The target was FlgN from Stakelama, a protein whose family is known for chaperoning flagellar components. Its site was a largely helical surface on which acidic side chains and arginines lay among small hydrophobic patches.

Target sequence: MAAELLDLMQAMARITEQETELLYEHAPRAEIEEVVRDKIRLAAALDAQLARMERENPKWRAEIDPELRVELAEAAERMANSAKANGIALERKIAFAEDLILAIEQDTRRRRGSTSASYGAGGMMQRADLPSPIAINTQL

The binder was a nanobody of 116 residues, numbered here sequentially along the chain rather than by an antibody convention.

Starting binder sequence: EVQLVESGGGQVETGGSLRLSCQASGSISSISETAWFRQRPGKEREFVATIWSGSGRTTYGSSVKGRFTISRDNAKSTVYLQMNSLKPEDTAVYYCYALAGAKVSWGQGTQVTVSS

Co-folded model of the target and the binder:
Amino acid sequence: MAAELLDLMQAMARITEQETELLYEHAPRAEIEEVVRDKIRLAAALDAQLARMERENPKWRAEIDPELRVELAEAAERMANSAKANGIALERKIAFAEDLILAIEQDTRRRRGSTSASYGAGGMMQRADLPSPIAINTQL
Amino acid sequence: EVQLVESGGGQVETGGSLRLSCQASGSISSISETAWFRQRPGKEREFVATIWSGSGRTTYGSSVKGRFTISRDNAKSTVYLQMNSLKPEDTAVYYCYALAGAKVSWGQGTQVTVSS
Repeated sequence: MAAELLDLMQAMARITEQETELLYEHAPRAEIEEVVRDKIRLAAALDAQLARMERENPKWRAEIDPELRVELAEAAERMANSAKANGIALERKIAFAEDLILAIEQDTRRRRGSTSASYGAGGMMQRADLPSPIAINTQL
Repeated sequence: EVQLVESGGGQVETGGSLRLSCQASGSISSISETAWFRQRPGKEREFVATIWSGSGRTTYGSSVKGRFTISRDNAKSTVYLQMNSLKPEDTAVYYCYALAGAKVSWGQGTQVTVSS
């Protein structure tokens, strides 16, 4: 049970690192979307595995083999670090899109000769369906 | 469910080469990642290389980058690990790994021994 959890946590870290690489390399949207779909499935599998372990043995955290406990702690740290790096890459991509929108709005205003813009730089939104690094990390 | 069978392990001298094969069967259309891991004597299992099914992109562990190449043959449902410039430190049991539909599958492992 705990070995399966370790496998899922390590897979989650690797797929998050892959997504981050794709974002920095400006990979085609279709490639990023495939990785994100698998990442969502992995997050659901992690949640399901934790729920199953809690249901079958509520004391599972206390009963983990000491070597496996170290590996789980390391995997949790890798997940947290990969999630932080992924968040930075996403913020950069969102900021680029916001700057482009503002430039288009400014060009539109110059051509019309009017002052009006309803869109501001502070409208960045996080996707609610993406796994939170903090939420995944605290499930240990 | 995915089943994995490794082959191609053996003994080789330092500086030599080997090619490992991992043939997948079962629900292979759901595989998103195929990878190689290894367990060196007295060490924890460590990442070697991965190939992503959708993009075909590859990633390598720092100790093998530039020496090992992962590739796939979709017609044979087989992933390869080409290991060049082998060192005694590469001596390990090599495991094939697949992530398919959020389920992890492991092969039985194949021994690679690099003698000085």

Every structure and binding outcome below was a computational prediction, and none was measured experimentally. Each candidate was made from, and compared with, the best design up to that point, called the parent.

The first candidate carried V104Q in CDR3, and its predicted binding outlook was strongly negative. The binder's V104 had rested against the target's D7, whereas the glutamine variant could not be placed on the target with confidence. A longer, more flexible polar side chain may have been a poor substitute for compact valine.

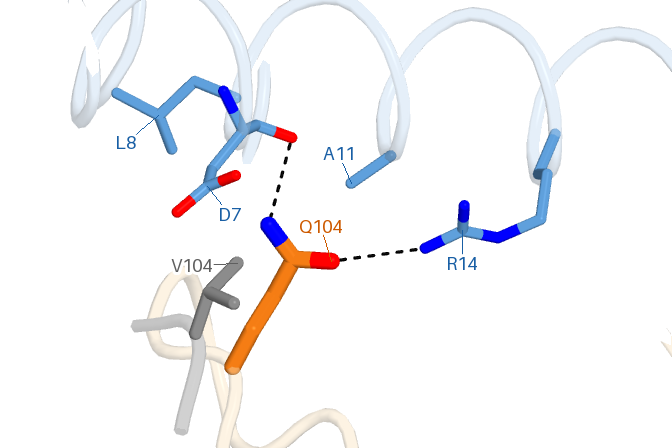
V104Q is shown near the target's D7, L8, A11 and R14, with the old side chain in gray, the new one in orange and target residues in blue. Throughout, dashed lines are the polar contacts of just the one model drawn; some don't hold up in repeat predictions, and the text doesn't count them.

With L99V, also in CDR3, predicted affinity fell far below the parent's. Leucine had lain against the target's A11 and L42, and no reliable pose emerged with valine. Both are hydrophobic, but valine is shorter and branches closer to the backbone, so it probably could not reach the same patch.

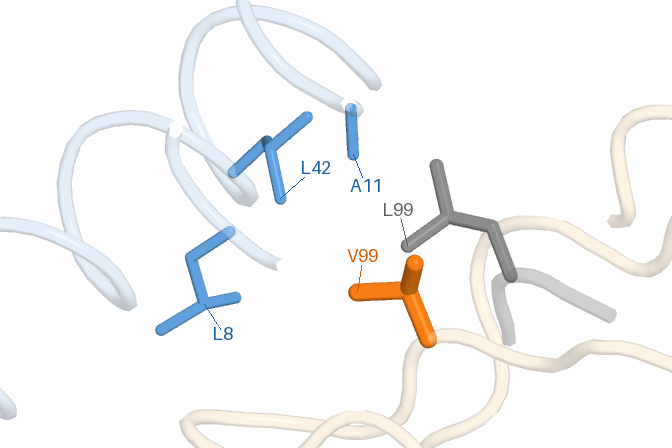
L99V is shown with the target's L8, A11 and L42.

Calculations indicated that S32Y in CDR1, together with G54D in CDR2, strongly disfavored complex formation. The original serine and glycine had only grazed the target's D38 and E34, respectively, and the candidate had no dependable pose. Aspartate might have been repelled by E34, or tyrosine might have been too bulky, but the effects could not be separated.

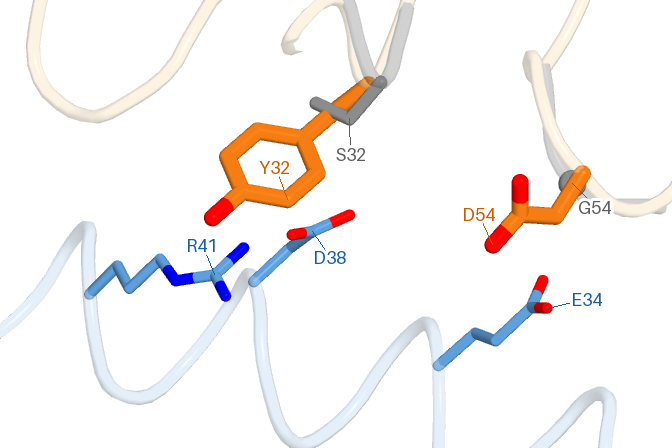
G54D and S32Y are laid onto the parent's pose beside the target's E34, D38 and R41.

The CDR2 replacement R57S was predicted to make the binder far less potent at binding. Arginine had leaned on the target's L22 and formed salt bridges with E25 and E31, a job that suits its long stem and charged tip. Serine has neither reach nor charge, which plausibly explained why no convincing complex was found.

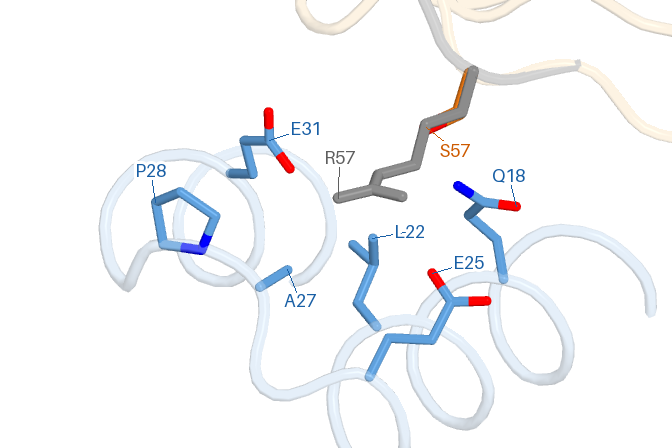
R57S is laid onto the parent's pose near the target's L22, E25 and E31.

For G54L, the computed binding call was an improvement. Where glycine had hardly met the target's E34, leucine packed against it and made a backbone hydrogen bond. The binder's W52 also gained contact with E34, V35 and D38, while its E44 moved away from the like-charged E71 and its L99 lost A11. Even a glutamate offers carbon atoms to pack against, and covering them may have helped seat the loop. This candidate became the parent.

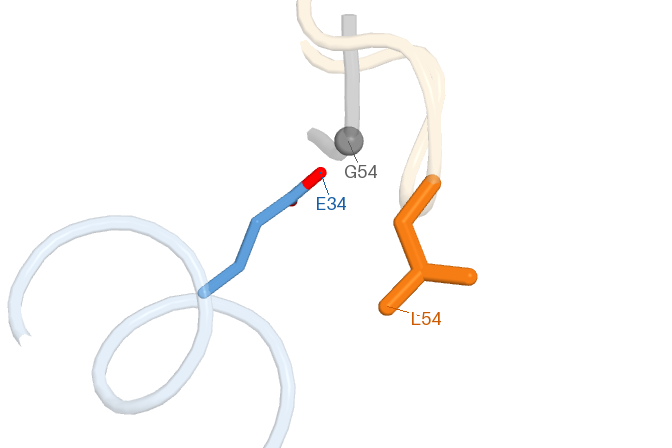
G54L is shown with the target's E34.

Next door, S55Y had a strongly negative predicted outlook. Serine had touched the target's E31 and hydrogen bonded to E34, including through the backbone. Tyrosine lay against A30 and E31 but gave up those bonds. The binder's W52 also lost E34 and D38, and L54 lost its backbone bond, suggesting that the ring unsettled this parent's CDR2.

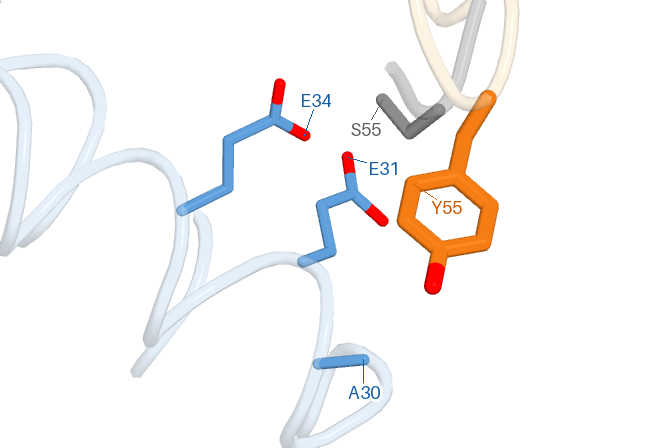
S55Y is shown with the target's A30, E31 and E34.

With S53G in CDR2 and A102L in CDR3, modelled affinity was greatly diminished. Serine had only brushed the target's E34, while alanine had sat against R41 and L42. The candidate yielded no trustworthy pose. Glycine might have loosened its loop, or leucine might have crowded a snug spot, and this pairing could not tell which.

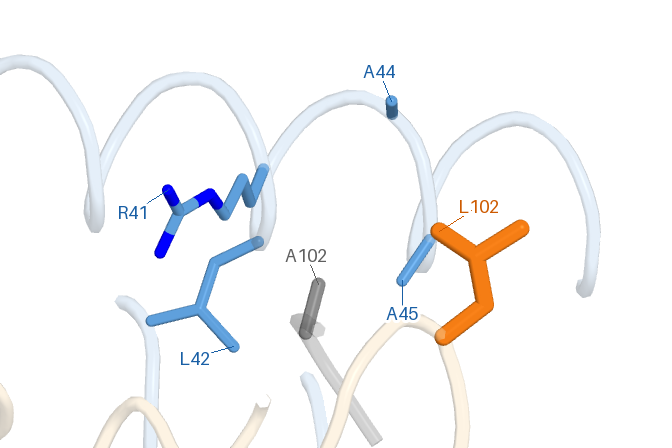
A102L is shown with the target's R41, L42, A44 and A45.

Calculations indicated that W52R in CDR2 favored complex formation. Tryptophan had spread across the target's I15, Q18, E34, V35 and D38, with a hydrogen bond to Q18. Arginine let go of I15 and Q18, but kept packing on E34 and V35, hydrogen bonded to the E34 backbone, and formed salt bridges with E34 and D38. A positive charge apparently suited this acidic stretch better than a broad ring did. The replacement was carried forward alongside G54L.

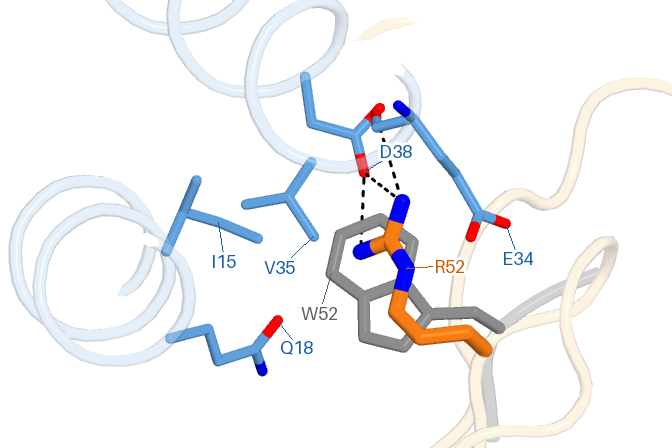
W52R is shown with the target's I15, Q18, E34, V35 and D38.

Combining R52W with A102V was expected to leave the binder far less potent than the parent. The reversal removed the charge that had paired with the target's E34 and D38, valine replaced the alanine against R41 and L42, and the pose became unreliable. This candidate differed from the previous parent only by A102V, however, and that design had docked with tryptophan in place. Position 102 therefore seemed to have little room to spare.

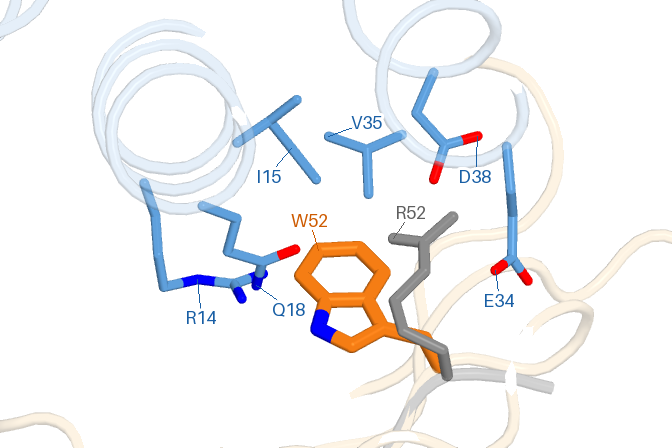
R52W is laid onto the parent's pose near the target's Q18, E34, V35 and D38.

For I28T in CDR1, the computed call was essentially unchanged. Neither isoleucine nor threonine made lasting contact with the target, which probably explained the indifference to polarity here. The parent was kept.

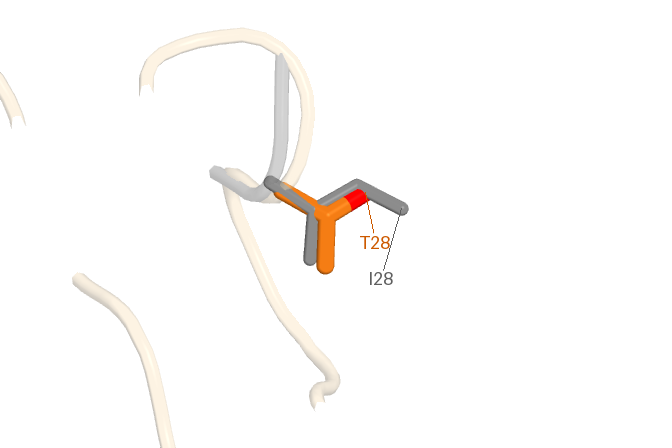
I28T is shown with no target residue close enough to draw.

The pairing of S32H in CDR1 with T50W in CDR2 had a strongly negative predicted outlook. Histidine kept serine's hydrogen bond to the target's D38 and added packing. Tryptophan pressed on Q18, where threonine had only skimmed R14 and Q18. Elsewhere, though, the binder's E33 lost its salt bridge with R14, and L54 and S55 lost their hydrogen bonds to E34. Added bulk at either position may have displaced interactions worth more than those it made.

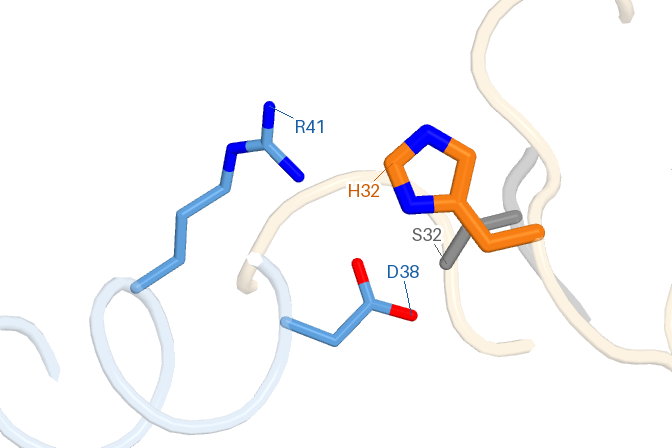
S32H is shown with the target's D38 and R41.

With R52K and R57W together in CDR2, predicted affinity dropped far below the parent's. Lysine kept packing on the target's E34 and a salt bridge with D38, but lost V35 and the polar links to E34. Tryptophan lay against L22 and E31 without arginine's salt bridges to E25 and E31. The binder's E33 also came close to the like-charged D38. Reduced charge pairing seemed a likely cause.

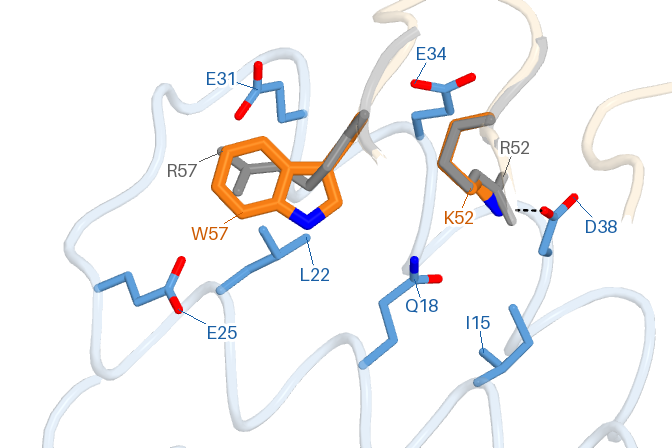
R52K and R57W are shown with the target's L22, E25, E31, E34 and D38.

Calculations indicated that R52K alone was about neutral toward complex formation. Lysine again held only the packing on the target's E34 and the salt bridge with D38, so arginine's extra contacts appeared dispensable. This pointed to R57W as the main source of the preceding loss, consistent with the result for serine at that position. The parent stayed, with R52.

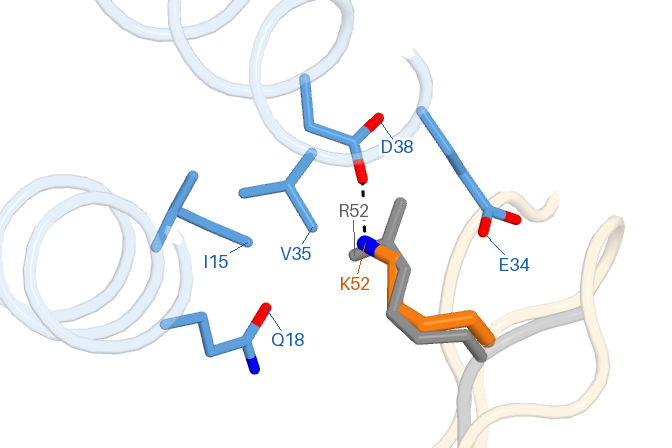
R52K is shown with the target's E34, V35 and D38.

Making L54G in CDR2 and V104T in CDR3 was predicted to render the binder less potent. Glycine retained the backbone hydrogen bond to the target's E34 but not leucine's packing, and the binder's S55 lost its bond to E34. Threonine only grazed D7 and A11, where valine had sat against D7. Both replacements thinned the packing, so either could have contributed.

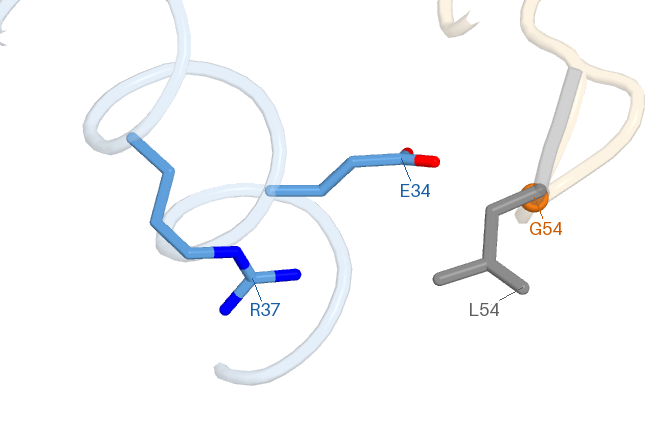
L54G is shown with the target's E34 and R37.

For S55Y in CDR2 with G101A in CDR3, the computed call was improved, and both were kept. Tyrosine traded serine's hydrogen bond to the target's E34 for packing across A30, E31 and E34. Glycine had brushed R41, while alanine made no persistent contact. The binder also lost R52's packing on E34, L54's backbone bond to E34 and L99's contact with D38. S55Y had fared very poorly beside W52, so R52, A101 or both may have changed how the ring was accommodated. The contacts did not settle which replacement brought the gain.

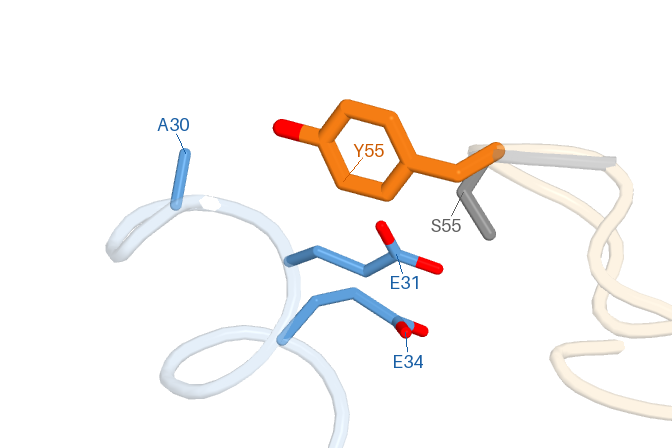
S55Y is shown with the target's A30, E31 and E34.

That candidate was the best overall, carrying W52R, G54L, S55Y and G101A. It had a confidently modelled interface and was predicted to bind far better than the starting design.

Final binder sequence: EVQLVESGGGQVETGGSLRLSCQASGSISSISETAWFRQRPGKEREFVATIRSLYGRTTYGSSVKGRFTISRDNAKSTVYLQMNSLKPEDTAVYYCYALAAAKVSWGQGTQVTVSS

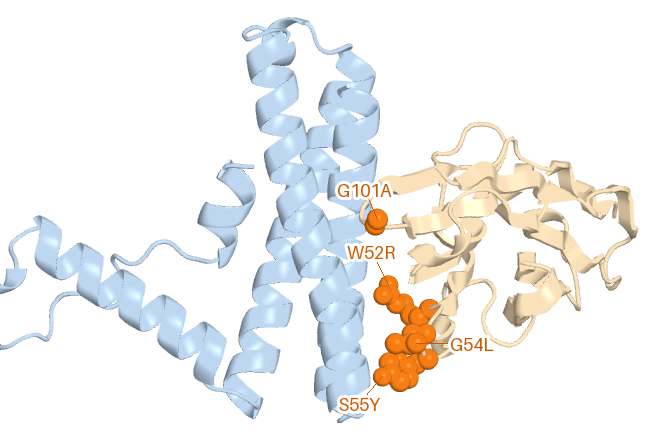
The whole final complex is shown with the target in pale blue, the binder in pale orange and the side chains that differ from the start as orange spheres.

Taken together, the predictions favored positive charge facing the target's acidic stretch: arginine at binder position 57 for E25 and E31, and arginine or lysine at 52 for D38. They favored leucine at 54 against E34, and tyrosine at 55 over A30, E31 and E34 only in the company of R52 and A101. In CDR3 they favored leucine at 99 against L42, small alanine at 102 against R41 and L42, and valine at 104 against D7. The binder's E33 and Y97 held R14 and its W106 bonded to D7, though none of these was varied. The predictions disfavored removing the charge at 57, shortening 99, enlarging 102 and making 104 polar. Larger side chains at 32 and 50, aspartate at 54 and glycine at 53 were also suspect, but had been tried only alongside other replacements.